The binder covers an exposed strand edge and an adjacent helix on a GH18 domain-containing protein from Oesophagostomum dentatum. The structures here are models, and every gain, loss or neutral effect is a computational estimate rather than a measurement.

Target sequence: MRSVLLLTSFLVACYARKTSWSYAIDLDKAISTDKFRCMKEQGHSAVFIRAYDPSGQGQFDSHARDNFLNAKQAGLTTEMFMTPNPRSTKSGKDQFMDLYRGLQTSGIDVNRIFVQVTSPRMWPDNAKKNQAFLKDIIKAANV

Starting minibinder, 69 residues: MADPLYYIVLDFDTGEAEFYVGRYDRDGRFISARLTEDAFLAAVFNGDLDDDTDFRDDPDSPLNRPYRR

The two are predicted to dock like this:
């Protein structure tokens, strides 16, 4: 399984053959309103914005606020997602709280978020631990 | 057929988690199925996705990008 390809399945590209744009958008880049408008002109009506960056130990995505605002300005339906880091020293609870606080600080008011669980072979080889990690995230979201 | 995508939707208004498997069909349309938590965990971590999983086209899904607009 290729997690990069699965990420591009969630993204909107300006041209059908420019899948690297969709992946690069998620990977630590600010995207302009004009680029999001190009995506809308190509027939895409929605975009998923990464709000949790799994690199290192995991943190709120530093471009999430600007990408969210720019995509909404372009008239795209915007959804937020997190890519958790199951190998981090941060628990699933701590990672969700990083996300939640970052959304509040950024003024992003959403009623739901998506949790990406792709490429499970990139996760530790321990299904029970992986399940507990996901359940920590779910429990934290449920207060 | 493309590799399945597994995702969870956390709804802040209801406090519920919804578990999904989805994929793009050969026409590029996103089709998905809601799973129970147990079925989701078995599929994701053990590869045990039920062959009878009923994938459906949801034109209102933000993952389904209609050509008509």
């Amino acid at each position: 399984m290729r997690s990069v390809l699965l990420l591009t399945s969630f993204l909107v590209a300006c041209y059908a053959r420019k899948t690297s744009w969709s992946y690069a958008i998620d990977l630590d880049k600010a995207i302009s309103t004009d680029k999001f408008r190009c995506m809308k002109e190509q027939g895409h009506s929605a975009v998923f914005i990464r709000a949790y960056d799994p690199s290192g130990q995991g943190q709120f995505d530093s471009h999430a606020r600007d990408n969210f605002l720019n995509a909404k300005q372009a008239g795209l339906t915007t959804e937020m997602f997190m890519t958790p880091n199951p190998r981090s020293t941060k628990s699933g609870k701590d990672q969700f709280m990083d996300l939640y606080r970052g959304l509040q600080t950024s003024g992003i008011d959403v009623n739901r978020i998506f949790v990406q669980v792709t490429s499970p072979r990139m996760w530790p080889d321990n299904a029970k631990k992986n399940q507990a990690f996901l359940k920590d995230i779910i429990k934290a979201a449920n207060v | 057929m493309a590799d399945p995508l597994y995702y969870i939707v956390l709804d802040f208004d209801t406090g519920e988690a919804e578990f999904y498997v989805g994929r793009y069909d050969r026409d590029g349309r996103f089709i998905s199925a809601r799973l129970t938590e147990d079925a989701f965990l078995a599929a994701v971590f053990n590869g045990d996705l039920d062959d009878d999983t009923d994938f459906r086209d949801d034109p209102d899904s933000p993952l389904n990008r209609p050509y008509r607009r």

The binder's first strand pairs with the target's edge: Y6, I8, L10 and F12 make backbone hydrogen bonds to target V117, V115, I113 and N111, respectively. A binder helix meets the target helix bearing Q131 and L134. Each variant is built on, and compared with, the best design so far, called the incumbent.

## Variant 1: L41Y

L41, on the binder's helix, rests against target Q131. With L41Y, predicted binding gets better, and this variant becomes the incumbent. Tyrosine keeps Q131 and also reaches L134 and K135. Its broad ring probably covers more of the target helix, where even glutamine and lysine offer hydrocarbon stems to lean on.

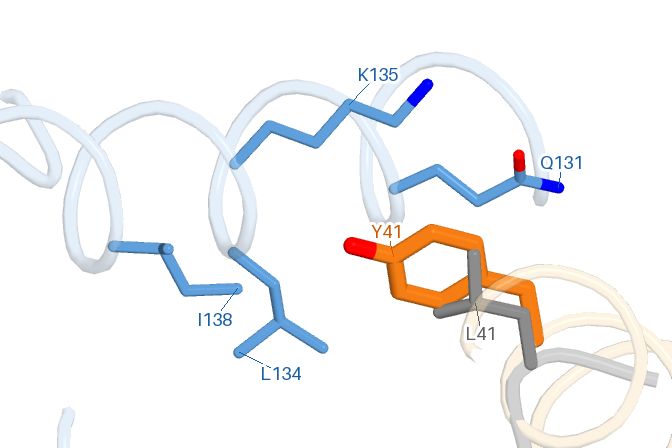
L41Y beside target Q131, L134, K135 and I138, with the old side chain gray, the new one orange and target residues blue. Only one of the repeated predictions is pictured each time, with dashes for its possible hydrogen bonds; the text counts only contacts that most of the models share.

## Variant 2: N64H

Binder loop residue N64 only grazes target S22. Modeling suggests that with N64H the binder retains about the same affinity, so the incumbent stays. Histidine brushes target Y23 instead, apparently trading one marginal contact for another.

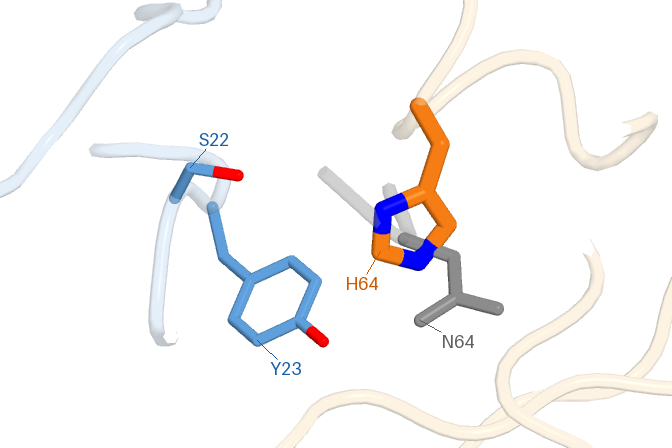
N64H near target S22 and Y23.

## Variant 3: Y6L+Y41L

Binder Y6 bonds to target V117 through its backbone, while Y41 spans target Q131, L134 and K135. With Y6L+Y41L in place, the binder is expected to bind worse, and both substitutions are dropped. L6 keeps the backbone bond, but L41 reaches only Q131. Undoing the first variant's gain is a likely cause, though Y6L may contribute.

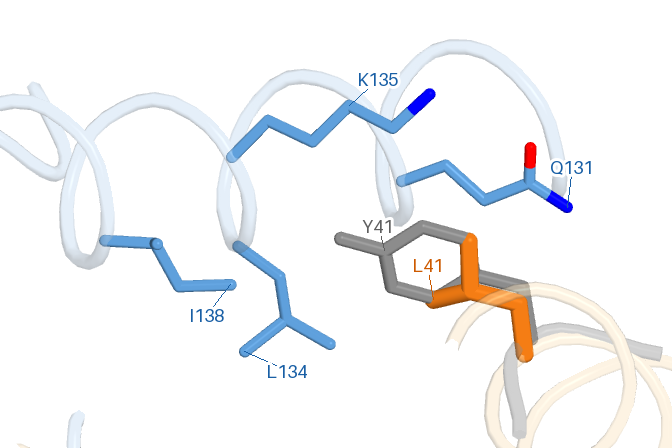
Y41L beside target Q131, L134, K135 and I138.

## Variant 4: I8L+L63I

Binder I8 lies against target V115 and L134, and L63 against target F48. For I8L+L63I, the prediction is little change in binding, and the incumbent stands. L8 adds target I138 and I63 adds target F114. These similar hydrophobic side chains seem to serve equally well; a longer contact list need not mean a better design.

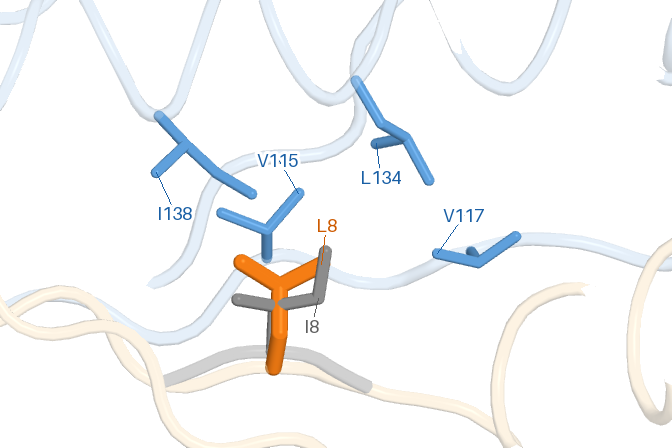
I8L among target V115, V117, L134 and I138.

## Variant 5: D13M+F45Y

Binder D13 skims target N111, while F45 nestles among target W123, A127, N130, Q131 and L134. With D13M+F45Y, computed binding gets worse, and neither is kept. M13 settles against N111 and Y45 keeps phenylalanine's neighbors, so these contacts do not explain the decline. The added hydroxyl may fit poorly, or the lost contacts of binder L10 with target F96 and binder Y41 with L134 may matter.

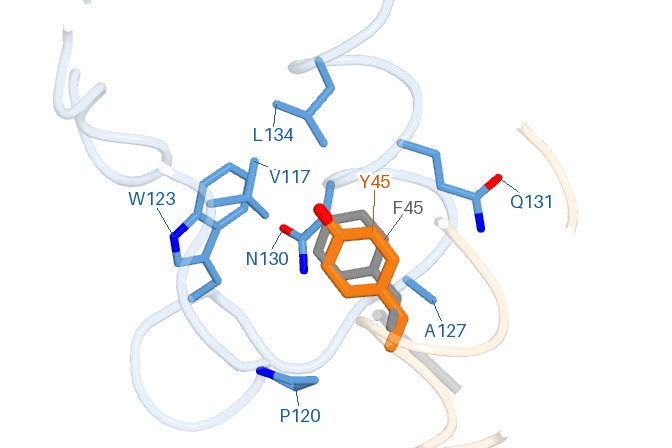
F45Y among target W123, A127, N130, Q131 and L134.

## Variant 6: V44K+F45Q+R65H

Binder V44 touches target V117, F45 occupies its site beside target W123, and R65 sits near the like-charged target R112. Modeling suggests that V44K+F45Q+R65H costs affinity, so the incumbent remains. K44 adds W123 and H65 meets target W21, but Q45 retains only A127. Replacing a well-surrounded ring with a flexible polar chain may outweigh any relief of charge repulsion.

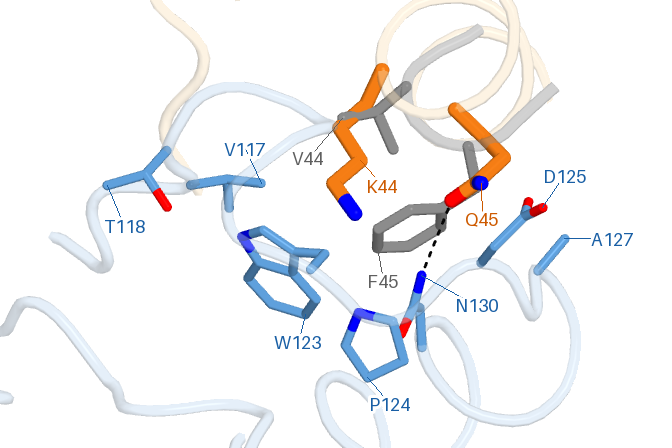
F45Q and V44K near target V117, W123, A127 and N130.

## Variant 7: F12M+N46K

Binder F12, just past the first strand, contacts target F96 and V110 through I113; N46 grazes target A127. With F12M+N46K in place, predicted binding is about the same, and neither is adopted. Methionine keeps the backbone bond and most neighbors, exchanging target V110 for Y100, while K46 stays peripheral. Position 12 apparently does not require a ring.

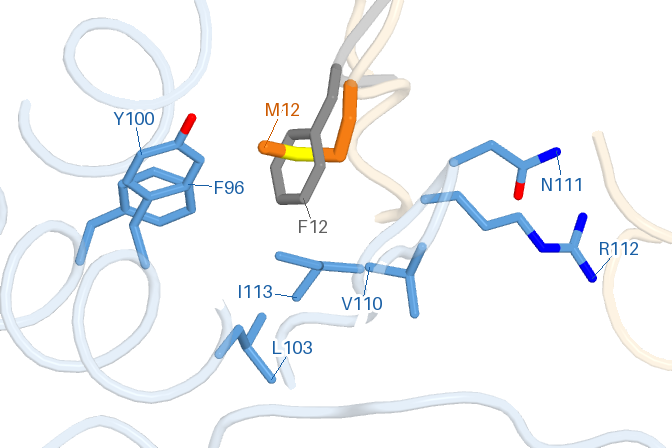
F12M near target F96, Y100, N111, R112 and I113.

## Variant 8: Y7S+F40I+L63F

Binder Y7, F40 and L63 lean on target F114, V117 and F48, respectively. The prediction for Y7S+F40I+L63F is reduced binding, and the set is discarded. S7 hardly reaches the target strand, I40 has no steady contact, and F63 moves to F114. Removing the rings at 7 and 40 plausibly leaves hydrophobic surface uncovered, but no single substitution can be blamed.

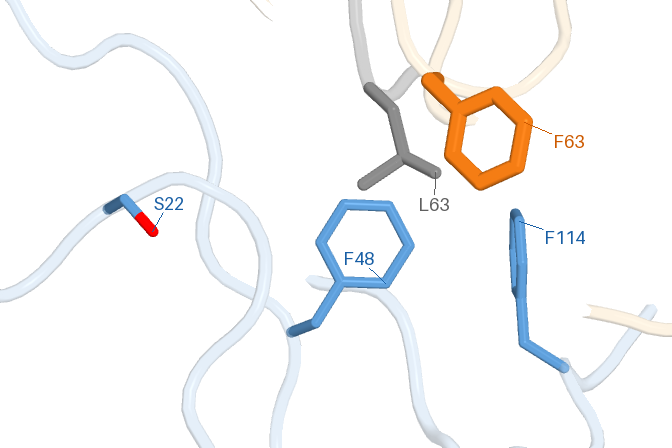
L63F near target S22, F48 and F114.

## Variant 9: T14P+F40Y

Binder T14 has no steady target contact, and F40 touches target V117. With T14P+F40Y, modeled binding stays roughly where it was, as does the incumbent. Y40 only brushes target V117 and L134, while P14 grazes target N142 and binder G15 gains a backbone hydrogen bond to it. Small gains and losses may cancel.

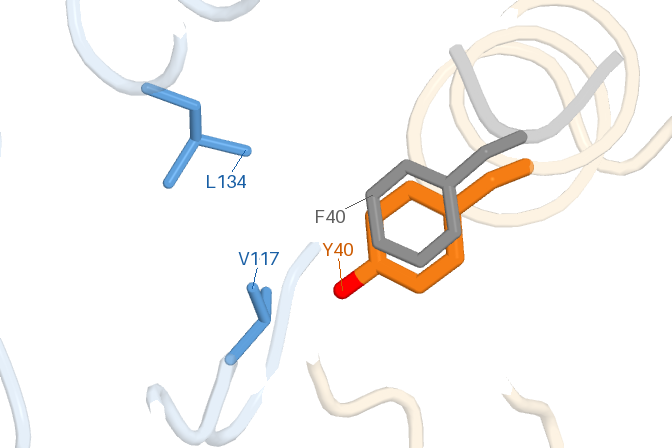
F40Y near target V117 and L134.

## Variant 10: I8L+Y41L+F45M

Binder I8 contacts target V115 and L134, while Y41 and F45 cover the target helix. Modeling suggests that the binder loses affinity with I8L+Y41L+F45M, so none carries forward. L8 again adds target I138, but L41 loses L134 and K135, and M45 loses W123 and L134. Since I8L was tolerated in variant 4, the helix substitutions are the likelier cause.

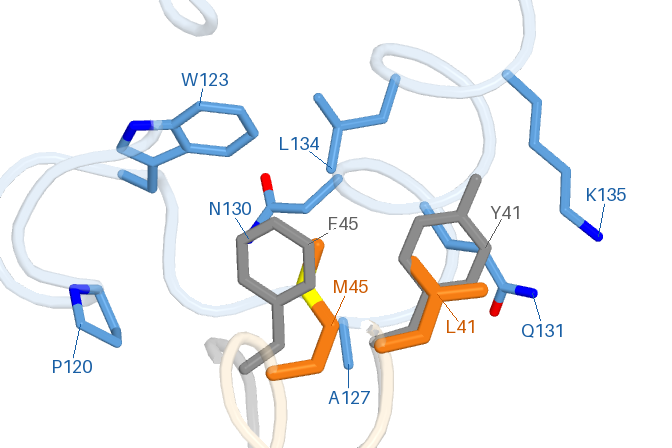
F45M and Y41L against target W123, A127, N130, Q131, L134 and K135.

## Variant 11: A2S+L5E+Y7W

Binder A2 and L5 make no steady target contact, and Y7 touches target F114. With A2S+L5E+Y7W in place, the binder is expected to bind better, and all three enter the incumbent. The binder shifts, and W7 spreads across target F81, F114, V115 and Q116, while S2 and E5 remain off the interface. Tryptophan's larger ring system is a plausible explanation, although it is not tested alone.

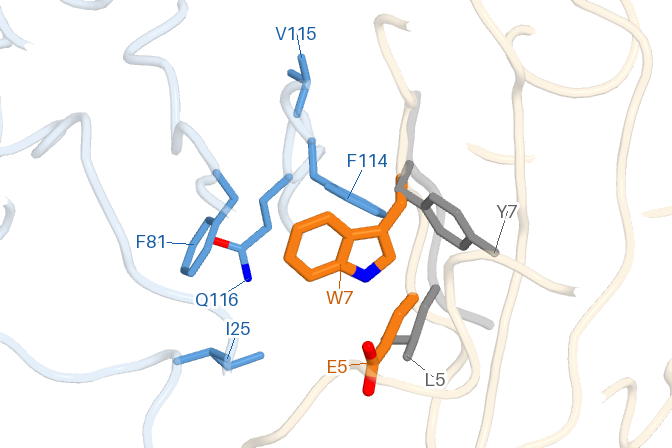
Y7W and L5E, with target I25, F81, F114, V115 and Q116.

## Variant 12: R65P

Binder R65 now lightly touches target F48, E79 and R112. For R65P, the prediction is essentially unchanged binding, and arginine stays. Proline merely skims F48, suggesting that the charge here contributes little overall.

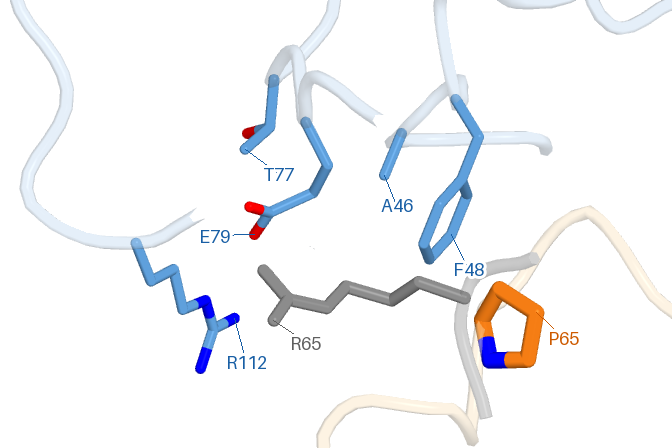
R65P near target F48, E79 and R112.

## Variant 13: W7F+Y24I+Y41L

Binder W7 covers the patch around target F81 and F114, Y24 has no steady contact, and Y41 lies along the target helix. With W7F+Y24I+Y41L, predicted binding gets far worse, and the incumbent is retained. The binder shifts, F7 holds only F114, L41 only target Q131, and I24 stays off the interface. Shrinking both large aromatics probably weakens the strand and helix contacts together, though Y24I could also affect the binder's fold.

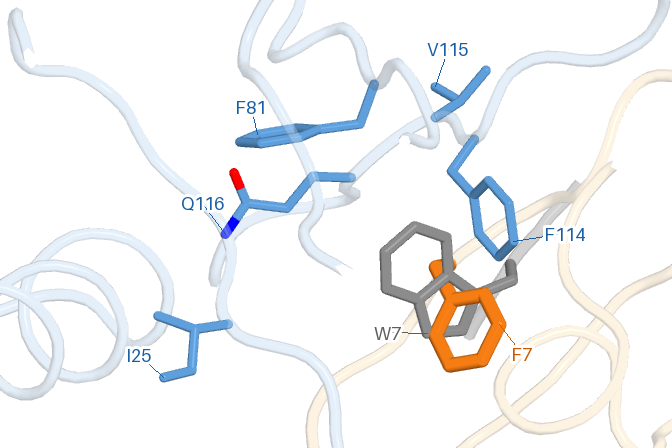
W7F near target I25, F81, F114, V115 and Q116.

## Variant 14: Y6F

Binder Y6 engages target V117 through a backbone hydrogen bond. Modeling suggests that the binder keeps about the same affinity with Y6F, which is not adopted. The bond survives a shift in the binder's placement, so the tyrosine hydroxyl appears dispensable.

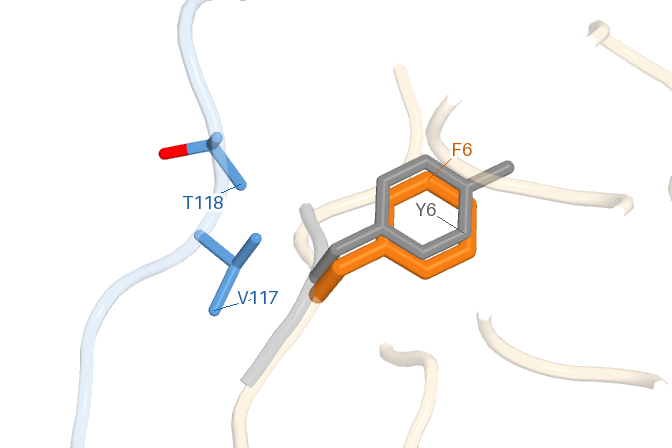
Y6F beside target V117 and T118.

## Variant 15: F40L+F45I

Binder F40 rests on target V117, and F45 reaches from target W123 to L134. With F40L+F45I in place, the binder is expected to bind worse, and both phenylalanines stay. L40 only grazes L134, and I45 loses W123 and L134. Smaller branched side chains seem unable to span this surface, despite being hydrophobic.

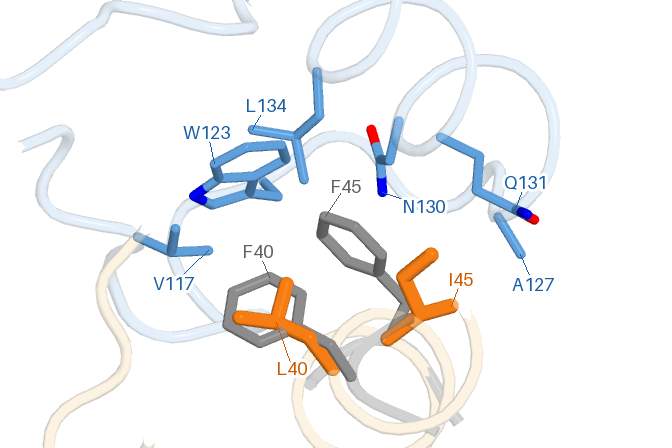
F45I and F40L near target V117, W123, A127, N130, Q131 and L134.

## Variant 16: F12Y+N64H

Binder F12 faces target F96 and the segment around N111, while N64 now has no steady contact. The prediction for F12Y+N64H is enhanced binding, and both join the incumbent. The binder shifts, and Y12 leaves F96 for target A141 and V143, hydrogen bonding to the A141 backbone while keeping its own backbone bond to N111. H64 just brushes target Y23. Tyrosine's new polar anchor is the likelier source of the gain, since N64H alone was neutral, albeit in an earlier design.

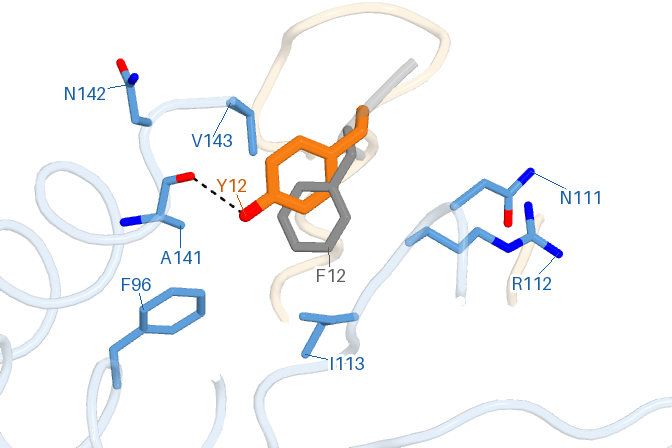
F12Y among target F96, N111, A141, N142 and V143.

## What the target wants

The best design combines A2S+L5E+Y7W+F12Y+L41Y+N64H. It is predicted to bind far better than the start, with a confidently modeled interface.

Final sequence: MSDPEYWIVLDYDTGEAEFYVGRYDRDGRFISARLTEDAFYAAVFNGDLDDDTDFRDDPDSPLHRPYRR

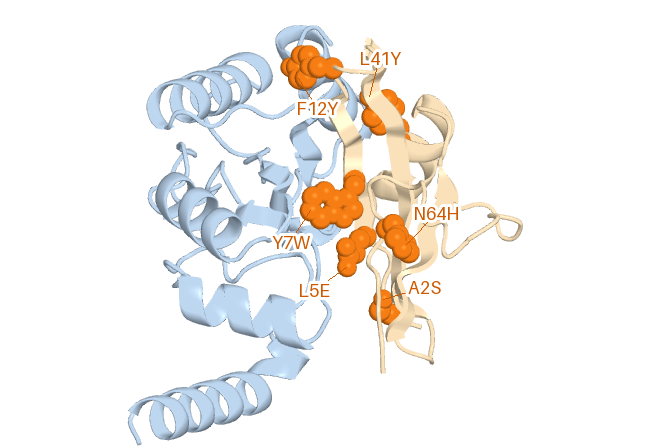
The final complex, with the target pale blue, the binder pale orange and side chains that differ from the start as orange spheres.

The predictions favor a binder strand paired with target N111 through V117, with hydrophobic side chains at binder positions 8 and 10 against target V115 and I138. Around that strand, they favor large aromatics: tryptophan at 7 over target F81 and F114, tyrosine at 41 along target Q131, L134 and K135, and phenylalanine at 45 between target W123 and L134. At 12, they favor tyrosine, which can hydrogen bond to the target's A141 backbone. Binder positions 64 and 65 appear more forgiving.

The changes to avoid are smaller side chains at 7, 40 and 41, and replacing F45, even with tyrosine. All appear in variants with weaker predicted binding, although always alongside other substitutions, so their individual costs remain uncertain.